Side-chain replacements in a minibinder against UPF0303 protein PBPRB1633

A lone tryptophan stands out in the binding site on UPF0303 protein PBPRB1633, from Pseudomonadota. The rest of this mostly helical surface mixes nonpolar and polar residues, including several glutamates.

Target sequence: MIIDLATLLEQEQELQFTDFDYESAWELGSLLRHNATKRNASVAIDITLNGHCLFSSAMPDTSIDNIEWIKRKKNVVHRYQHSSWYMGQYYKTKGKNITEASLVDATQFAPYGGSFPLTIKGVDVVGSITVSGLPQYEDHLMVVETLSEFIQRYQK

Starting 72-residue minibinder: DDDDDQVLTVVVRIKGEEYRLWVVFVPYPKPTIYVIAPYIAPDVTAEDIREAIRKWAKKNGLGGYEVIPFNQ

Folding the sequences together gives this model.
């Protein structure tokens, strides 16, 4: 198995913001939706800062199931301060599920790709960026690619 | 649902400079390598990235994979 947890952590270390405010949430969320449209993908999007949802969008053909998946994916980021894909892969390498390892309610946590820590450089993880509607690797890549584009364009 | 997916960092040299690229391997339905370049010089094109990863993939037994820069 070629699963490189170090690469997933590198993404978290590289994709951090110098600042992030309400306007940032609008611009990032709009870019996420634009990029999803370009790929003909239907997704639900959530950007949450300090427990406050600053951006939410549901594209056609999504459903309330996508919103429930967002909740469970971002719970992983909030609880563990790592991307939901990293935590899923981490527990896979331990031969455990999240319930066995952490004694948490599995119905409230989805350790699957699509939620990513919103980190302010020099501060901490202060929120999450979450996508639901695609296979988990695509949900994760959508967020990471868009973050890379946003940071390069607006925060370097 | 995507248990066979793999992710890693690949270091490539393009136009005399080294770049750290993030690659994701998706064997189904079509063997694909997605590439994210978190930092590249302005003169590095998507085709430069595609060719660099294609060479790496061939050396590593993944020559049948289609390489897609995800930013494209």
């Amino acid at each position: 198995m070629i699963i490189d947890l170090a690469t997933l952590l590198e993404q978290e270390q590289e994709l951090q913001f110098t600042d992030f405010d309400y306007e940032s949430a609008w611009e990032l969320g709009s870019l996420l939706r634009h990029n999803a449209t370009k790929r003909n993908a239907s997704v639900a999007i959530d950007i949450t800062l300090n427990g406050h949802c600053l951006f939410s969008s549901a594209m056609p053909d999504t459903s309330i199931d996508n919103i429930e998946w967002i909740k469970r994916k971002k719970n992983v980021v909030h609880r563990y301060q790592h991307s939901s894909w990293y935590m899923g892969q981490y527990y896979k390498t331990k031969g455990k599920n999240i319930t066995e390892a952490s004694l948490v309610d599995a119905t409230q946590f989805a350790p699957y790709g699509g939620s990513f820590p919103l980190t302010i450089k020099g501060v901490d993880v202060v929120g999450s960026i979450t996508v639901s509607g695609l296979p988990q690797y695509e949900d994760h890549l959508m967020v990471v690619e868009t973050l890379s584009e946003f940071i390069q364009r607006y925060q370097k | 649902d995507d248990d066979d997916d793999q992710v890693l960092t690949v270091v490539v040299r393009i136009k005399g400079e080294e770049y750290r690229l993030w690659v994701v391997f998706v064997p189904y339905p079509k063997p694909t390598i997605y590439v994210i370049a978190p930092y590249i010089a302005p003169d590095v094109t998507a085709e430069d990235i595609r060719e660099a990863i294609r060479k790496w993939a061939k050396k590593n037994g993944l020559g049948g994979y289609e390489v897609i820069p995800f930013n494209q």

Every structure and binding change described here is a computational prediction, not an experimental observation. Each candidate is made from the best design so far and compared with it.

1. Binder Q6, in the first strand, rests against target I2. Is there any binding benefit from Q6M? Neither benefit nor harm is predicted, and the replacement is not kept. Methionine reaches target M1, I2 and I3, but extra contact with the tip of a chain may be worth little.

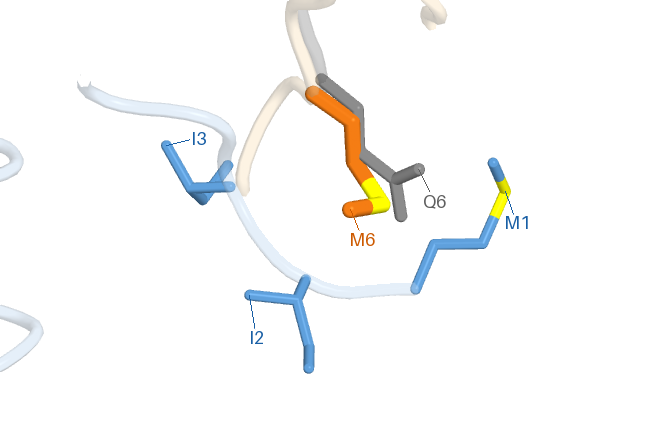
Q6M beside target M1, I2 and I3, with the old side chain gray, the new one orange and target residues blue. Throughout, dashed lines are the polar contacts of just the one model drawn; only those that persist from model to model count as bonds in the text.

2. Binder Q6 touches target I2, while its strand neighbor V7 meets target T7 and L8 and shares a backbone hydrogen bond with target D4. How do Q6E and V7A together change binding? They erode predicted binding and are dropped. The candidate has no reliable placement on the target, so its contacts cannot be read. Lost valine packing or the added negative charge could be responsible.

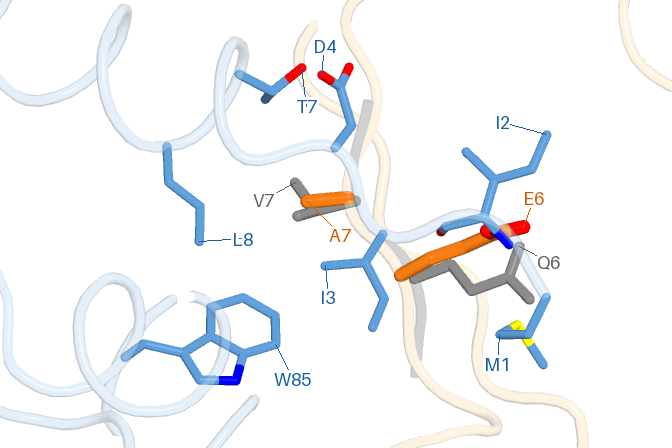
Q6E and V7A with nearby target residues, including I2, D4, T7 and L8.

3. Binder Y39 sits in a loop and makes no lasting contact with the target. Would Y39R make the binder better? Probably, yes: predicted binding improves, and this becomes the best design so far. Arginine forms a salt bridge with target E14, suggesting that its long, positive side chain suits this acidic spot. Hydrogen bonds also appear from binder Q6 to the target M1 backbone and from binder W22 to target E10.

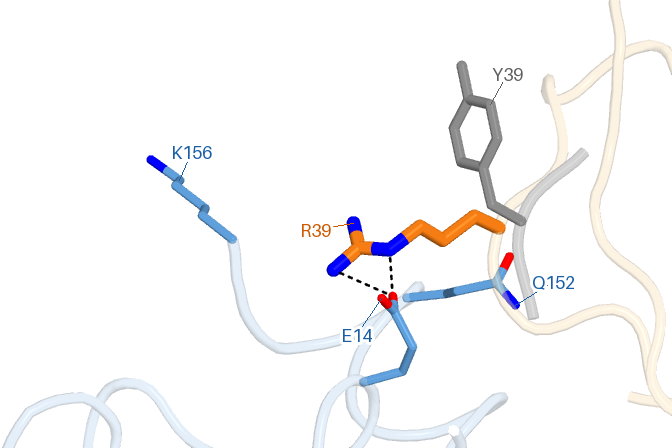
Y39R with target E14, Q152 and K156.

4. Binder D5, in a loop, only grazes target I3 and Y137. If the D5V candidate were made, would it lose grip on the target? No, its grip is expected to tighten greatly, and D5V is carried forward. Valine lies against target W85 and Y137, whose rings probably suit a nonpolar neighbor better than a carboxylate. Nearby, binder V7 trades contact with target L8 for I3, and binder Q6 loses its hydrogen bonds to the target backbone.

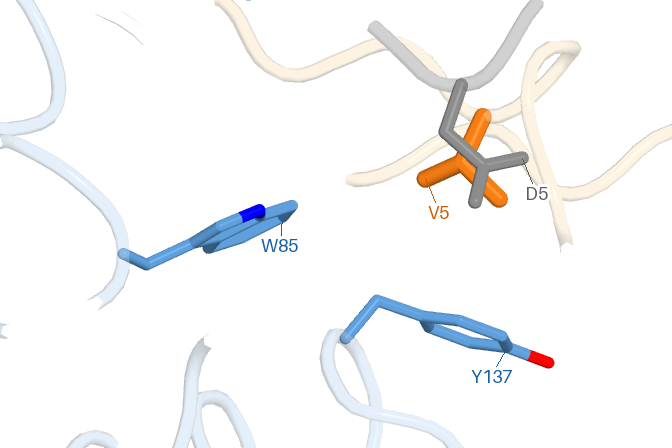
D5V with target W85 and Y137.

5. Binder W22, in the second strand, contacts target T7, E10, Q11, E14, L15 and V144 and hydrogen bonds to E10. Does W22R bring any binding benefit? None. It is a large predicted liability, so W22 stays. No dependable bound arrangement emerges. Although glutamates lie close by, a flexible, charged arginine apparently cannot stand in for the broad indole ring.

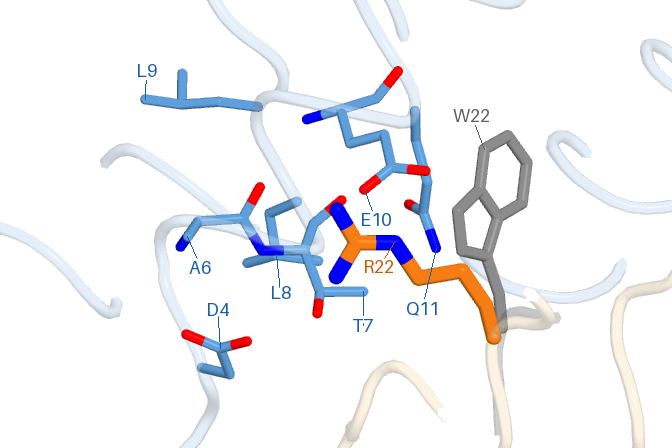
W22R laid onto the earlier design's pose, near target T7, L8, E10 and Q11.

6. Binder W22 spans that same patch, and the backbone of binder loop residue A37 hydrogen bonds to target Q152. What do W22T and A37L do to binding? They sharply weaken it in the model, and neither is kept. How this candidate sits on the target is uncertain. Threonine is probably too small to cover the tryptophan's patch, though A37L may share the blame.

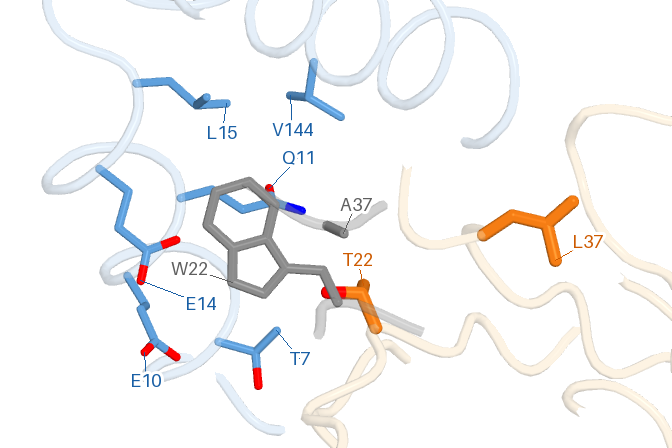
W22T and A37L with target T7, E10, Q11, E14, L15 and V144.

7. In the binder's terminal loop, F70 lies against target R39 and E145, while N71 skims target S148. Would F70L with N71G improve the binder? Probably, yes: computed binding is better, and both join the best design so far. Leucine keeps the E145 contact, and glycine lightly brushes target E145, E149 and R153. These contacts do not explain the gain, and neither replacement can be credited alone.

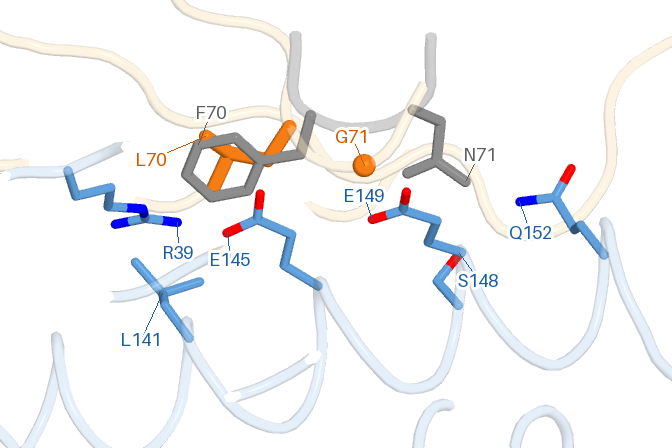
F70L and N71G near target R39, L141, E145, S148 and E149.

8. Binder loop residue D2 touches target Q136 and Y137, hydrogen bonding to Q136, and binder L70 meets target E145. Would a candidate with D2T and L70E lose grip? Yes, its modelled grip loosens, and it is set aside. Threonine still touches Q136 but loses the hydrogen bond and Y137. Glutamate hydrogen bonds to target S148, yet brings negative charge toward E145. Either change could account for the loss.

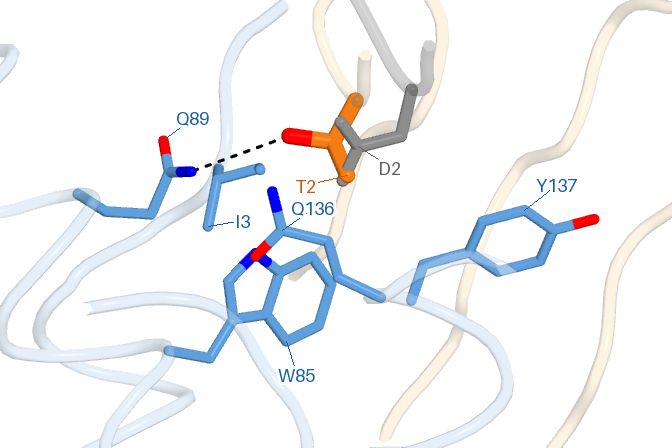
D2T with target I3, W85, Q89, Q136 and Y137.

9. Binder I36, in the third strand, sits against target V144 and E145, and binder L70 also touches E145. Is anything gained from I36M with L70D? No, the pair is a severe predicted liability and is dropped. Methionine adds contact with target L141, aspartate only grazes target S148, and binder W22 loses its hydrogen bond to target E10. An acid near E145 may again be unfavorable, but the effect of methionine cannot be separated out.

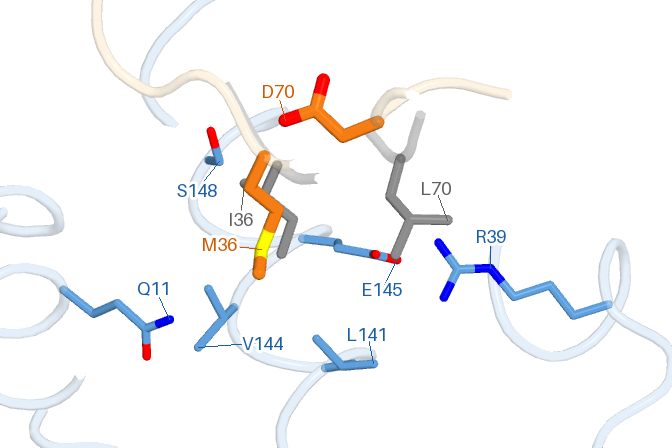
I36M and L70D near target L141, V144, E145 and S148.

10. Binder A37 hydrogen bonds through its backbone to target Q152. How does A37Q alone change binding? It lowers predicted binding, so alanine stays. The backbone bond survives, and the contacts leave the loss unexplained. One possibility is that this loop accommodates a larger side chain poorly.

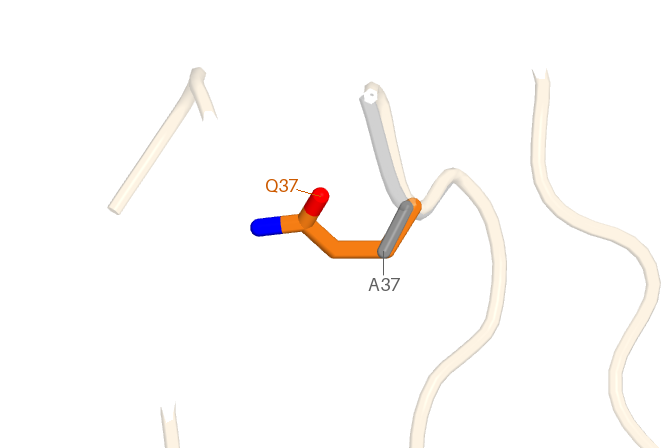
A37Q, with no target residue close enough to be drawn.

11. Binder D2 engages target Q136 and Y137, and binder L70 rests on target E145. Would D2S with L70Y make a better binder? Probably not; it looks worse in the prediction and is not kept. Tyrosine hydrogen bonds to target R39 and contacts it along with L141 and E145, while binder Q6 picks up target M1. Serine, however, keeps only faint contact with Q136 and Y137. Losing the aspartate may outweigh the added contacts, or a ring may suit position 70 less well.

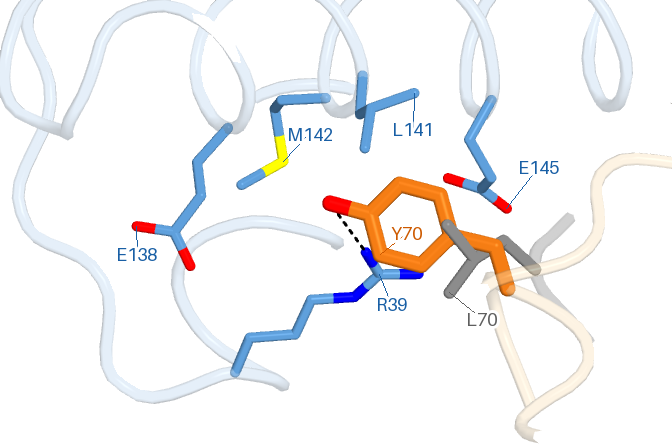
L70Y with target R39, E138, L141, M142 and E145.

12. Binder loop residue D3 forms a salt bridge with target K92, whereas binder E17, in the second strand, has no consistent target partner. With D3E and E17K, would the binder lose grip? No, its predicted grip stays about the same, and the best design so far stands. The new glutamate merely brushes target M1, and the lysine finds no steady partner either. The lost salt bridge seems dispensable, perhaps because water competes for its charges.

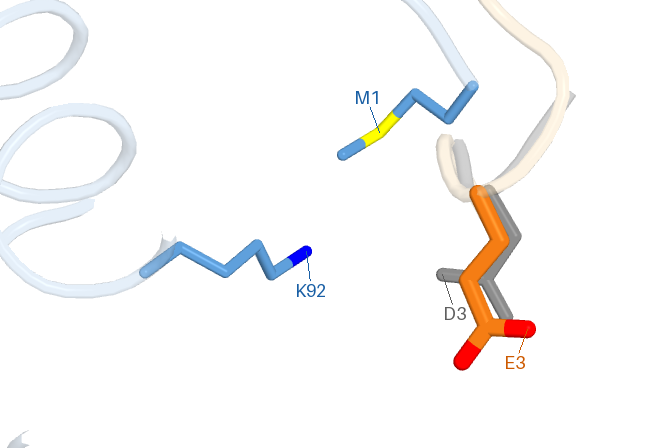
D3E with target M1 and K92.

13. Binder Q6 now has only glancing contact with target I2 and I3. Any binding benefit from Q6R? The model shows no benefit and no harm, so glutamine remains. Arginine just reaches I2. Together with Q6M, this suggests that the side chain here contributes little.

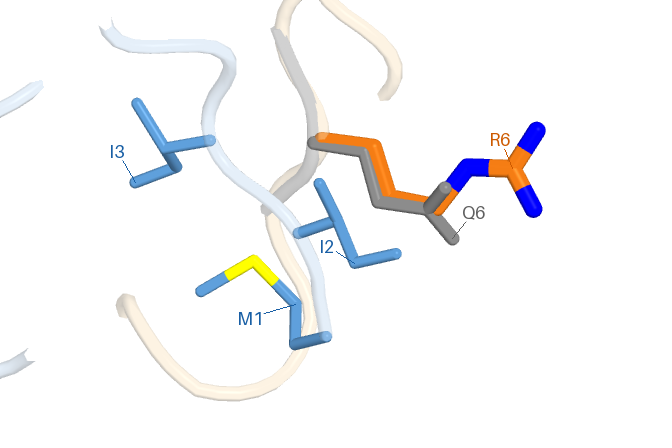
Q6R with target M1, I2 and I3.

14. Binder I40, in a loop, lightly touches target Q152. What does I40T do to binding? It leaves predicted binding essentially as is and is not adopted. Threonine makes the same faint contact, so the position is probably too peripheral for this change in size and polarity to matter.

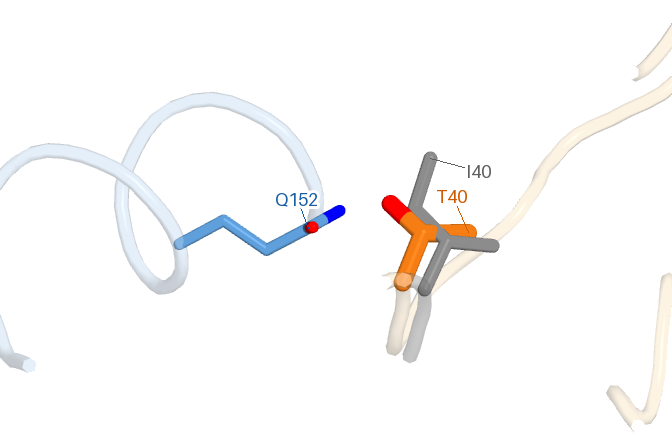
I40T with target Q152.

15. Binder A37 has its backbone bond to target Q152, and binder G71 skims target E145, E149 and R153. Would A37N with G71R make the binder better? Probably not; computed binding is far worse, and both are dropped. Asparagine keeps the backbone bond, and arginine settles against E145 and E149. Binder T9 gains a hydrogen bond to target E10, and binder I40 closes on Q152, but binder R39 loses its packing and salt bridge with target E14. A larger residue at 37 may disturb the loop carrying that arginine, though G71R could also contribute.

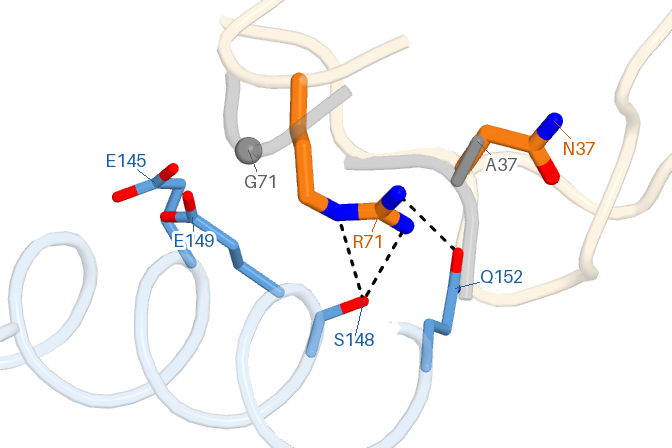
A37N and G71R with target E145, S148, E149 and Q152.

16. Binder D2 lies against target Q136 and Y137 and hydrogen bonds to Q136. If D2I alone were made, would the binder lose grip? Yes, its grip is predicted to loosen, so aspartate stays. Isoleucine touches Y137 but loses Q136. Threonine and serine also lack the hydrogen bond, which suggests that the carboxylate is a particularly suitable polar partner here.

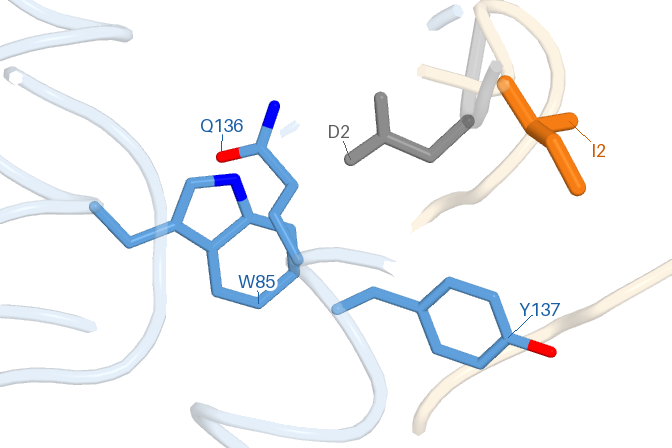
D2I with target W85, Q136 and Y137.

17. In the binder's second strand, V24 touches target L141, while F25 has no stable target contact. Is there a binding benefit from V24F with F25I? Yes, a predicted benefit, and both are carried forward. The new phenylalanine reaches target W85, H140 and L141, while isoleucine makes no steady contact. Binder I36 and L70 also gain L141, and binder V7 loses target T7. The larger ring plausibly fills space that valine leaves open, although neither replacement is tested alone.

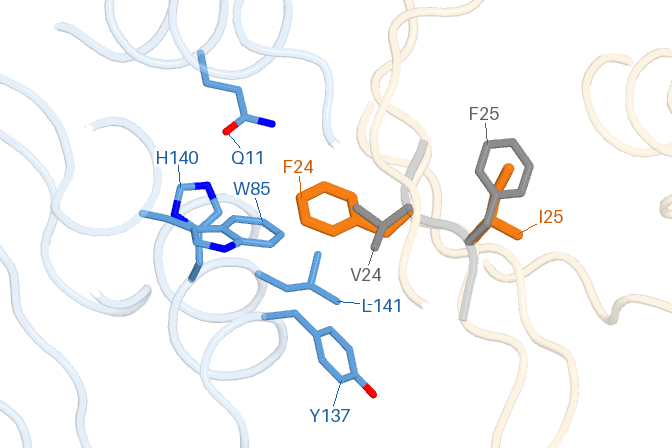
V24F and F25I with target Q11, W85, Y137, H140 and L141.

18. Binder W22 still covers target T7, E10, Q11, E14, L15 and V144, with its hydrogen bond to E10. How does W22K change binding? It erodes predicted binding severely and is not kept. The model cannot place this candidate with any certainty. Like arginine and threonine, lysine lacks the broad, flat surface that this patch appears to need.

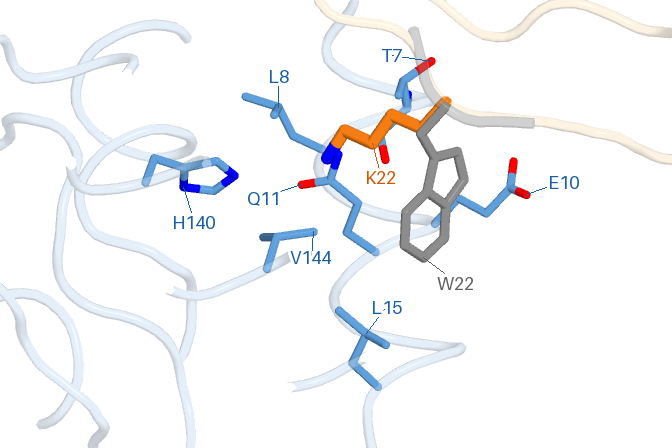
W22K laid onto the earlier design's pose, near target T7, E10, Q11, L15 and V144.

The best design overall is candidate 17, which carries D5V, V24F, F25I, Y39R, F70L and N71G. It is predicted to bind far better than the starting design, and its interface is modelled with confidence.

Its sequence: DDDDVQVLTVVVRIKGEEYRLWVFIVPYPKPTIYVIAPRIAPDVTAEDIREAIRKWAKKNGLGGYEVIPLGQ

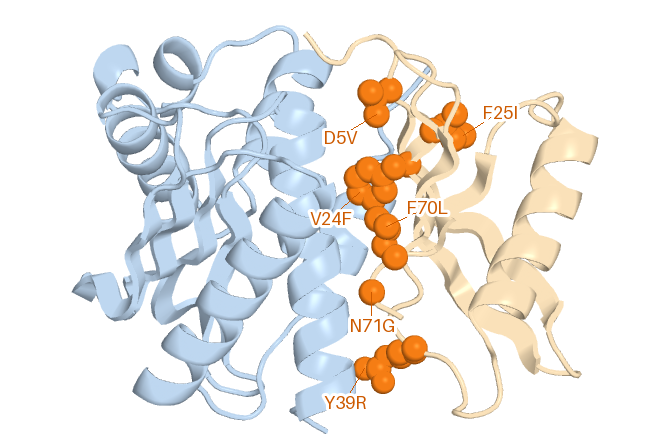
The whole final complex, with the target pale blue, the binder pale orange and side chains that differ from the start as orange spheres.

Against this target, the predictions favor a nonpolar center on the binder's strands. Tryptophan at binder position 22 covers the patch around target Q11, L15 and V144. Phenylalanine at 24, tested together with I25, meets target W85, H140 and L141, and binder I36 lies on target L141, V144 and E145. In the loops, valine is strongly favored over aspartate at binder position 5, beside target Y137, and leucine and glycine are favored as a pair at 70 and 71.

Around that center, the predictions favor specific polar partners: arginine at binder position 39 for target E14, and aspartate at 2, which in the final design touches target Q136 and Y137 and hydrogen bonds to W85. That design also has backbone bonds from binder V7 to target I2 and D4, hydrogen bonding from binder T9 to target T7, and a salt bridge from binder R20 to target E10, though none is tested in isolation. Binder positions 3, 6, 17 and 40 appear more forgiving. The predictions argue against replacing binder W22 or D2 and against enlarging A37. Less certainly, because the evidence comes from paired replacements, they also argue against shrinking V7 or placing an acid at position 70.